Mutating a nanobody against Yarrowia YALI0D11125p

The site on YALI0D11125p, a protein from Yarrowia, posed a problem of polar recognition. It consisted of a short helical stretch and nearby loops, with glycines, serines, an asparagine and a few charges around a tyrosine and a proline. Such groups are comfortable in water, so a binder has to replace the hydrogen bonds it displaces. Nothing was measured at the bench: all structures and outcomes here came from a structure prediction model.

Target sequence: MSFPTTPRINSGLLGDFYGKTVRIIGKVESQDGEIVNLDANGPVKVKSDGSDYVVGHFYEVVGKVEGSDQIVGLTATDFGENINPEQVKKLVGYCQKFPSVFGEA

Starting nanobody: QVQLVESGGGLVQAGGSLRLSCGASGTISRISAMGWYRQASGKQRELVASIYRNGGTEYADSVKGRFTISRDNAKNTVYLQMNSLKPEDTAVYYCKADERSDGGAYDYWGQGTQVTVSS

Co-folded model of the target and the binder:
Amino acid sequence: MSFPTTPRINSGLLGDFYGKTVRIIGKVESQDGEIVNLDANGPVKVKSDGSDYVVGHFYEVVGKVEGSDQIVGLTATDFGENINPEQVKKLVGYCQKFPSVFGEA
Amino acid sequence: QVQLVESGGGLVQAGGSLRLSCGASGTISRISAMGWYRQASGKQRELVASIYRNGGTEYADSVKGRFTISRDNAKNTVYLQMNSLKPEDTAVYYCKADERSDGGAYDYWGQGTQVTVSS
Repeated sequence: MSFPTTPRINSGLLGDFYGKTVRIIGKVESQDGEIVNLDANGPVKVKSDGSDYVVGHFYEVVGKVEGSDQIVGLTATDFGENINPEQVKKLVGYCQKFPSVFGEA
Repeated sequence: QVQLVESGGGLVQAGGSLRLSCGASGTISRISAMGWYRQASGKQRELVASIYRNGGTEYADSVKGRFTISRDNAKNTVYLQMNSLKPEDTAVYYCKADERSDGGAYDYWGQGTQVTVSS
């Protein structure tokens, strides 16, 4: 293991990365205290480390997967409102394409 | 469309052991985690243990060191080995499966199995 990368995943892949650090691009749907609710092709909860999130903005959150629906946020980058959701889906899908290609159950 | 079938509950004396089983069938390729929750009479349901698709495990503090969750992938079954049981472990134990797919999230629950620990 010489060059680990932080994978960019969506809600559907959280269980494949429990205990690992990931990147998630999603739109903030709401914030309730320390919990930020993202839509990243499905629901993801981000436990904030003190970062403020703007509802309606897209963020890339780097965080550790702590549950089937939750990450602990380490950093976040605000991408604003001008993000094409279909481009986000393609970016995540592209990053994960090879696992799904060989992943016969 | 995941079906969960639980077994292994019963009556046991304090200090004893039980092993719960939960078999999963149906559209199981999208299950991202399986686990056990418990609900004592008059109490809220609480997490006991979970095992994730990548093999990671999670335990409630109250059961660490006493309970072990494991999985047999060939049988699509998860187990909860419960050792050193205490009266406060008395509860209905529910199997849960978390399904995550593109654009969706859905939870499945078993019917529950009673565990009673006598003092």

Residues were numbered sequentially along each chain, with no antibody numbering scheme. In the starting model, the binder's CDR2 lay against target Gly15, Asp16 and Tyr18 and reached Gly67 and Ser68, while CDR3 met target Gly12, Asn41, Pro43 and Ser68. Each round was built on and compared with the best design so far, called the reference.

Round 1 was Y52R/E58P, and what it did, basically, was reduce predicted binding. In CDR2, binder Tyr52 had rested against target Tyr18, Gly67 and Ser68, whereas Glu58 only grazed target Tyr18 and Glu66. The variant could not be placed reliably on the target. Losing the aromatic ring or constraining the backbone with proline could each have been responsible.

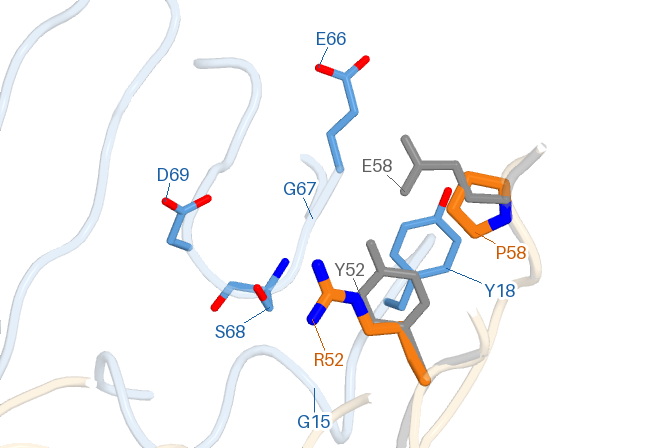
Y52R/E58P laid onto the earlier pose near target Tyr18, Glu66, Gly67 and Ser68, with old side chains gray, new ones orange and target residues blue. Only one of the repeated predictions is pictured each time, with dashes for its possible hydrogen bonds; the text goes by what most predictions agree on, which may be fewer bonds.

With Y52E in round 2, the modelled association with the target seemed to deteriorate. Again no dependable pose emerged, and this time the change at binder position 52 stood alone. A flat ring can cover target Tyr18 and the backbone around Gly67, which a flexible, charged side chain probably does poorly. That reading also fitted the arginine tried before.

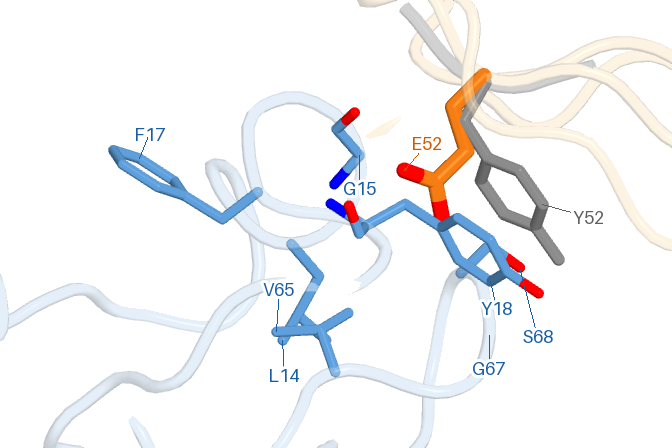
Y52E laid onto the earlier pose, with target Tyr18, Gly67 and Ser68.

Round 3 tested E58Y, which was predicted to be a stronger binder than the reference. Binder Tyr58 only brushed target Tyr18, and the faint contact that glutamate had made with target Glu66 was gone. Removing an acid from beside another acid may have helped. The clearer changes were in CDR3, where binder Asp102 gained a hydrogen bond to target Asn41 and a salt bridge with Lys89, while binder Gly103 gave up part of its hydrogen bonding to Asn41. E58Y was carried forward.

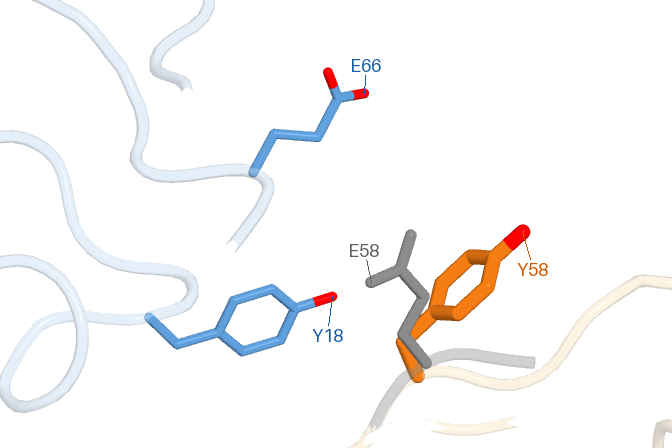
E58Y beside target Tyr18 and Glu66.

Round 4, I31L, gave a large loss in predicted affinity. Binder Ile31, in CDR1, had no persistent contact with the target, yet the leucine variant had no trustworthy pose. The contacts did not explain so large an effect from moving a branch point in the side chain.

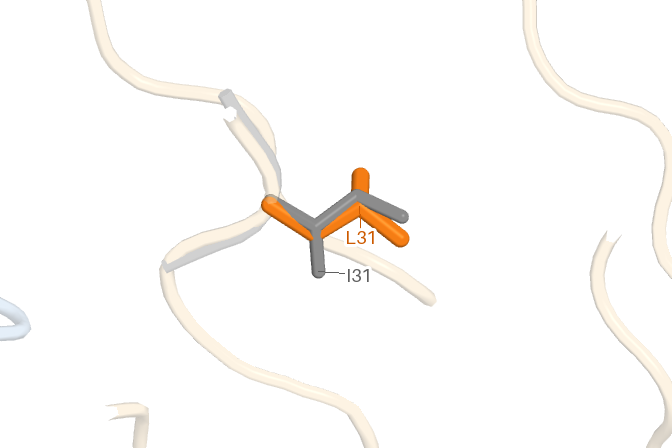
I31L, with no target residue close enough to be drawn.

In round 5, S101T/Y106E likely made the nanobody a tighter binder than the reference, according to the prediction. Both positions lay in CDR3. Binder residue 101 skimmed target Asn41 as either serine or threonine, and residue 106 had no lasting target contact as tyrosine or glutamate. An effect on the loop's own shape was possible, but the contacts offered no reason, and neither mutation could be credited separately. Both joined E58Y in the reference.

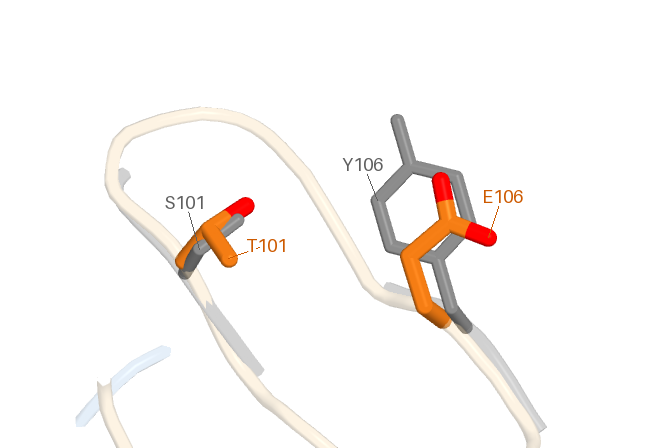
S101T/Y106E, with no target residue near enough to show.

Round 6 returned to I31L on this new background, and what it did was boost predicted binding. Leu31 still made no regular contact with the target, but binder Arg53 gained a hydrogen bond to the backbone of target Gly12, so CDR1 may have influenced how CDR2 sat. The same mutation had fared far worse in round 4, before S101T/Y106E was present. Its effect therefore appeared to depend on context, or on variability in the prediction. I31L was kept.

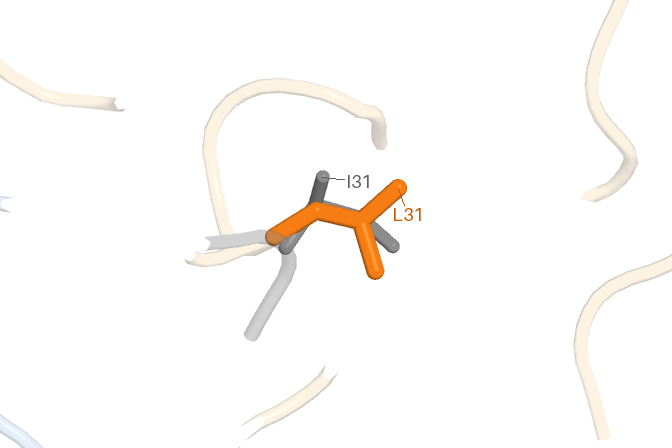
I31L, with no target residue within drawing distance.

With A33S in round 7, the computed association seemed to hold. Binder residue 33, in CDR1, had only marginal contact with target Ser68 as alanine or as serine. The added hydroxyl found no steady partner on the target, and the reference retained Ala33.

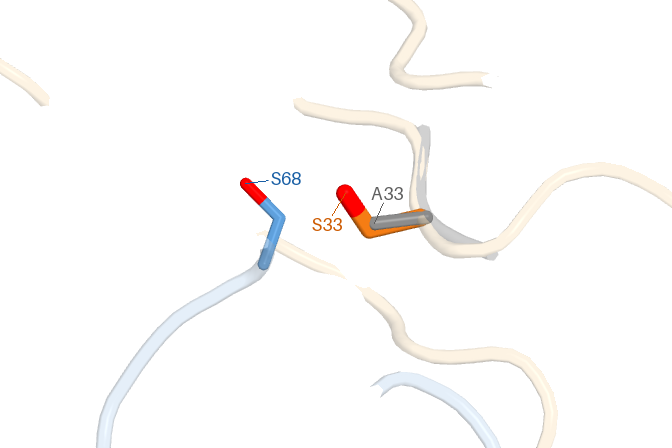
A33S next to target Ser68.

Round 8 combined T57I/D98S, and against the reference this variant was predicted to be much the weaker binder. Binder Thr57, in CDR2, had only grazed target Tyr18, but Asp98, in CDR3, had lain against target Ser68 and hydrogen-bonded to it. No reliable complex was obtained. Replacing the carboxylate with a shorter, neutral side chain was the more obvious suspect, although the pairing left T57I as a possible cause.

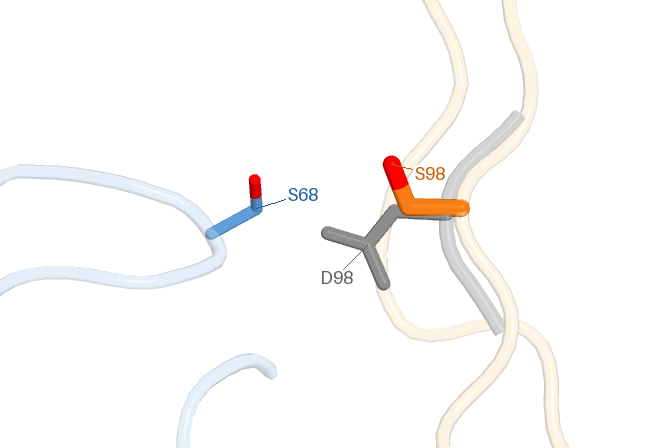
D98S laid onto the earlier pose beside target Ser68.

Round 9, G104R, brought a loss in predicted affinity. Binder Gly104 had lightly touched target Asn41, Gly42 and Pro43, and arginine kept only the faint contacts with the last two. Meanwhile, binder Arg100 lost its packing against target Ser11 and Gly12. The long side chain apparently added nothing useful and may have shifted CDR3 enough to unseat an existing contact.

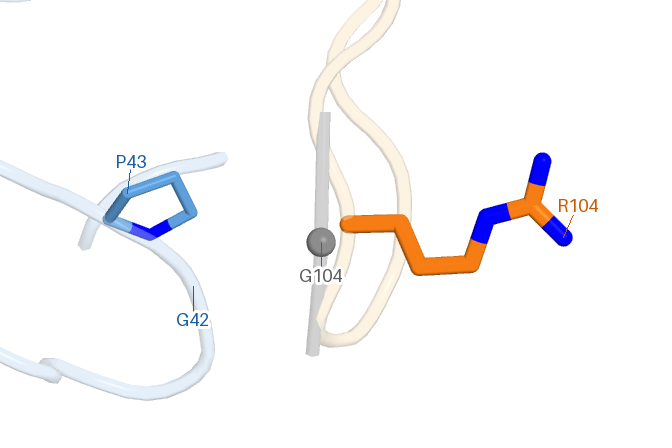
G104R near target Gly42 and Pro43.

In round 10, L31F was expected to leave binding neither tighter nor looser. Phenylalanine, like leucine, stayed out of steady contact with the target. The hydrogen bond from binder Arg53 to the target Gly12 backbone disappeared at no evident cost, which cautioned against attributing the gain in round 6 to that bond alone. Leu31 stayed.

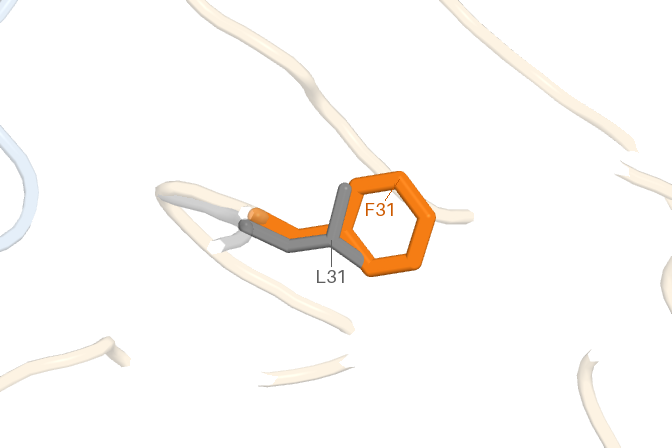
L31F, with no target residue close enough to appear.

Round 11 was N54S/A105S, and what it did was sharply reduce predicted binding. In CDR2, binder Asn54 had made a backbone-to-backbone hydrogen bond with target Gly15, bonded to the backbones of Asp16 and Tyr18, and rested against Asp16. In CDR3, Ala105 had sat against target Pro43. The variant had no credible pose. Serine might have been too short to stand in for the amide, or too polar beside the proline ring, and this round could not distinguish the two.

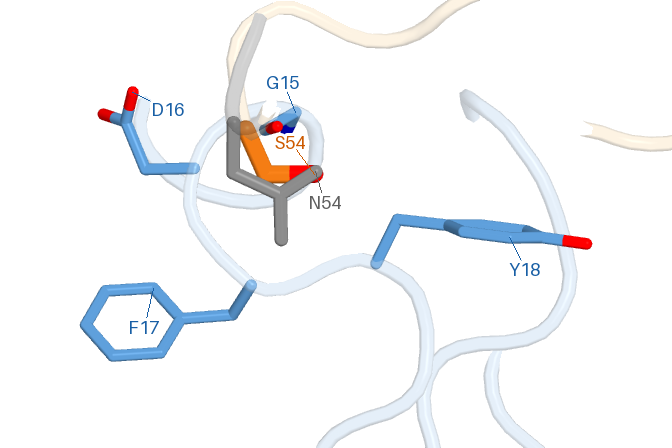
N54S laid onto the earlier pose along target Gly15, Asp16, Phe17 and Tyr18.

With R53K/D102Y in round 12, the modelled association seemed to deteriorate severely. Binder Arg53 had formed a salt bridge with target Asp16, hydrogen-bonded to the Gly12 backbone, and met Gly15 through both packing and a main-chain hydrogen bond. Binder Asp102 had engaged target Asn41 and Lys89. The model could not position the variant with confidence. Lysine preserved the charge but lacked arginine's broad hydrogen-bonding group, while tyrosine removed a charge altogether, so either might have mattered.

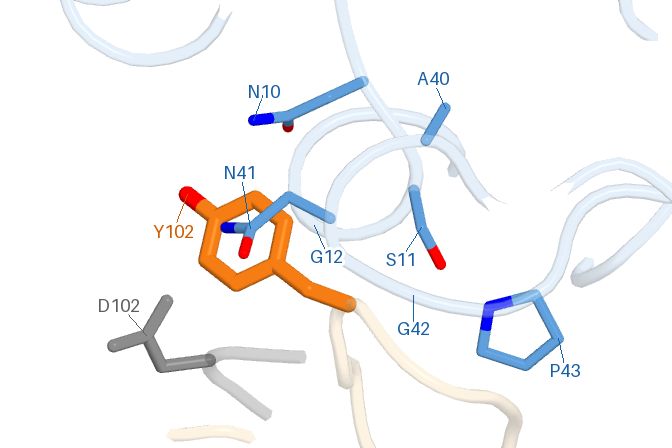
D102Y laid onto the earlier pose, with target Ser11, Gly12, Asn41, Gly42 and Pro43.

Round 13 took D102Y alone, and it was predicted to be a far weaker binder than the reference. Here a pose was obtained: binder Tyr102 leaned against target Asn41 and Lys89 and hydrogen-bonded to the lysine. However, the salt bridge and the hydrogen bond to Asn41 were gone. Added ring contact apparently could not replace a compact carboxylate paired with a positive charge. Because this mutation was enough for a large loss, round 12 said little about R53K itself.

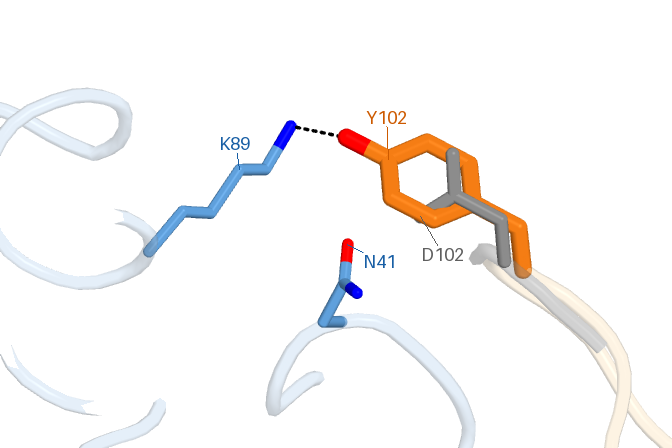
D102Y with target Asn41 and Lys89.

Round 14, N54L, produced a large drop in predicted affinity. Leucine is close to asparagine in size and shape, but its side chain cannot reproduce the hydrogen bonds from binder Asn54 to the backbones of target Asp16 and Tyr18. With no dependable pose to inspect, the likeliest inference was that this spot needed polar groups as well as a fit in size.

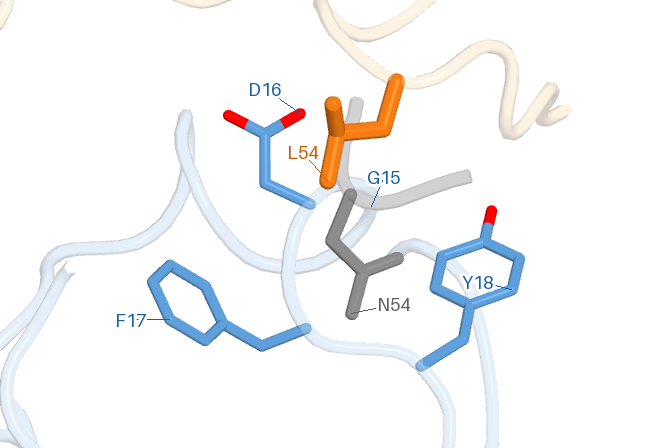
N54L beside target Gly15, Asp16, Phe17 and Tyr18.

In round 15, N54M likely made the nanobody a much looser binder, with the prediction again settling on no clear pose. Methionine's flexibility did not rescue the position, presumably because it too left the target backbone around Asp16 and Tyr18 without a good partner. Leucine, methionine and the serine in round 11 were all consistent with a need for both the reach and the polarity of asparagine.

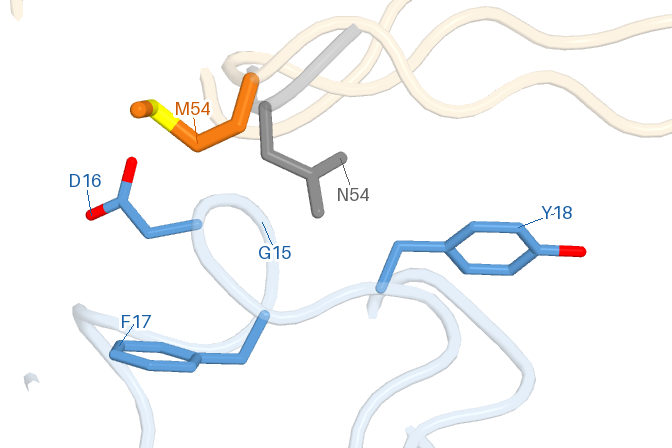
N54M laid onto the earlier pose near target Gly15, Asp16, Phe17 and Tyr18.

Round 16 was R100L, and what it did was cut predicted binding steeply. Binder Arg100 had lain against target Ser11, Gly12 and Asp69, with hydrogen bonds to Ser11 and to the backbones of Pro43 and Ser68. It thus linked stretches of the target that are far apart in sequence. The leucine variant could not be placed convincingly, plausibly because a shorter hydrocarbon could neither span that space nor donate hydrogen bonds.

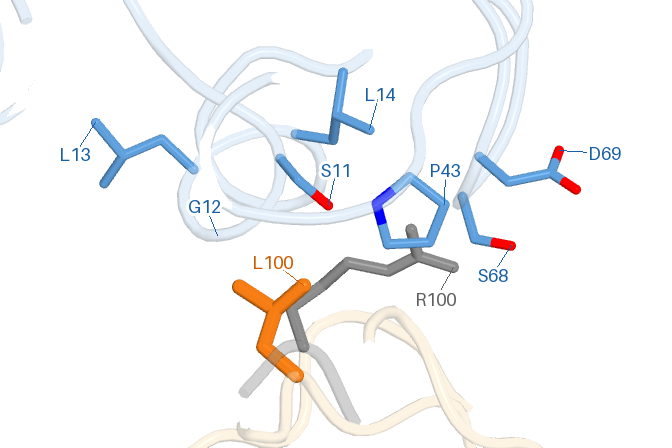
R100L laid onto the earlier pose among target Ser11, Gly12, Pro43, Ser68 and Asp69.

With G103N in round 17, the computed association seemed to deteriorate greatly. Binder Gly103 had made a main-chain hydrogen bond with the backbone of target Asn41, and the variant gave no reliable pose. Asparagine has the same backbone groups, so the trouble may have been crowding by the new side chain or a loop conformation better suited to glycine.

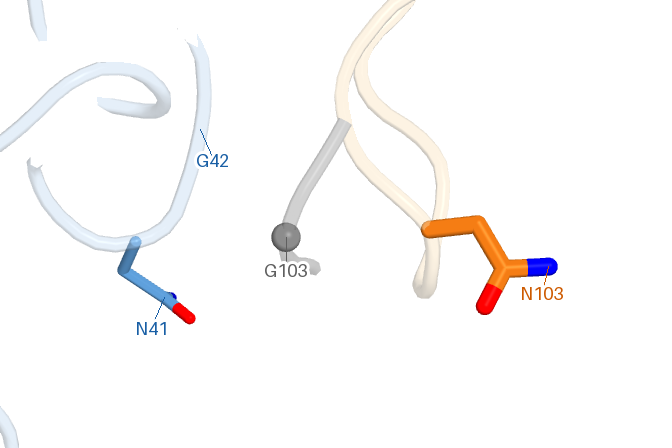
G103N laid onto the earlier pose beside target Asn41 and Gly42.

The best design overall was the reference from round 6, carrying I31L/E58Y/S101T/Y106E. It was predicted to bind far better than the starting nanobody, although confidence in its interface was only moderate.

Final sequence: QVQLVESGGGLVQAGGSLRLSCGASGTISRLSAMGWYRQASGKQRELVASIYRNGGTYYADSVKGRFTISRDNAKNTVYLQMNSLKPEDTAVYYCKADERTDGGAEDYWGQGTQVTVSS

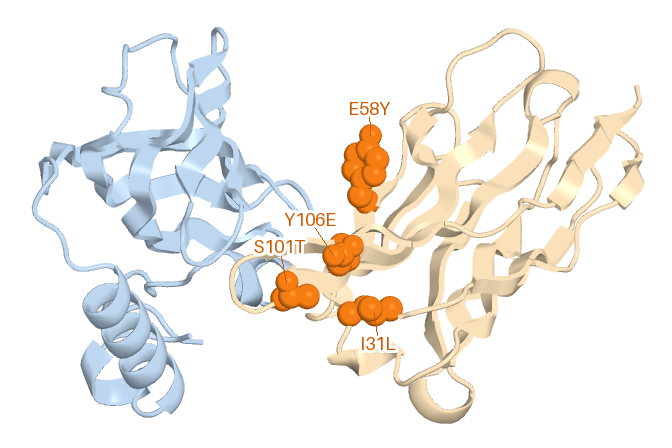
The whole final complex, with the target pale blue, the binder pale orange and the side chains that differ from the start as orange spheres.

For this target, the predictions favored a binder that satisfied exposed backbone and paired with nearby charges. In CDR2, that meant an aromatic ring at position 52 against target Tyr18, Gly67 and Ser68, and asparagine at 54 for the backbones of Asp16 and Tyr18. In CDR3, it meant arginine at 100 reaching target Ser11, Pro43 and Ser68, aspartate at 102 for Asn41 and Lys89, and glycines at 103 and 104. Binder Arg53 with target Asp16, Asp98 with Ser68 and Ala105 with Pro43 also carried the modelled interface, but were only mutated in pairs, and Ser32, bonded to the target Gly15 backbone in the final model, was never varied.

The predictions disfavored charge at binder position 52, hydrophobic replacements at 54 and 100, tyrosine in place of the acid at 102, and added bulk at 103 or 104. The gains all came from positions with little or no direct contact: tyrosine at 58, threonine at 101 together with glutamate at 106, and, once that pair was present, leucine at 31. The favored approach was to preserve the central contacts and vary their surroundings, checking each mutation in the background where it would be used.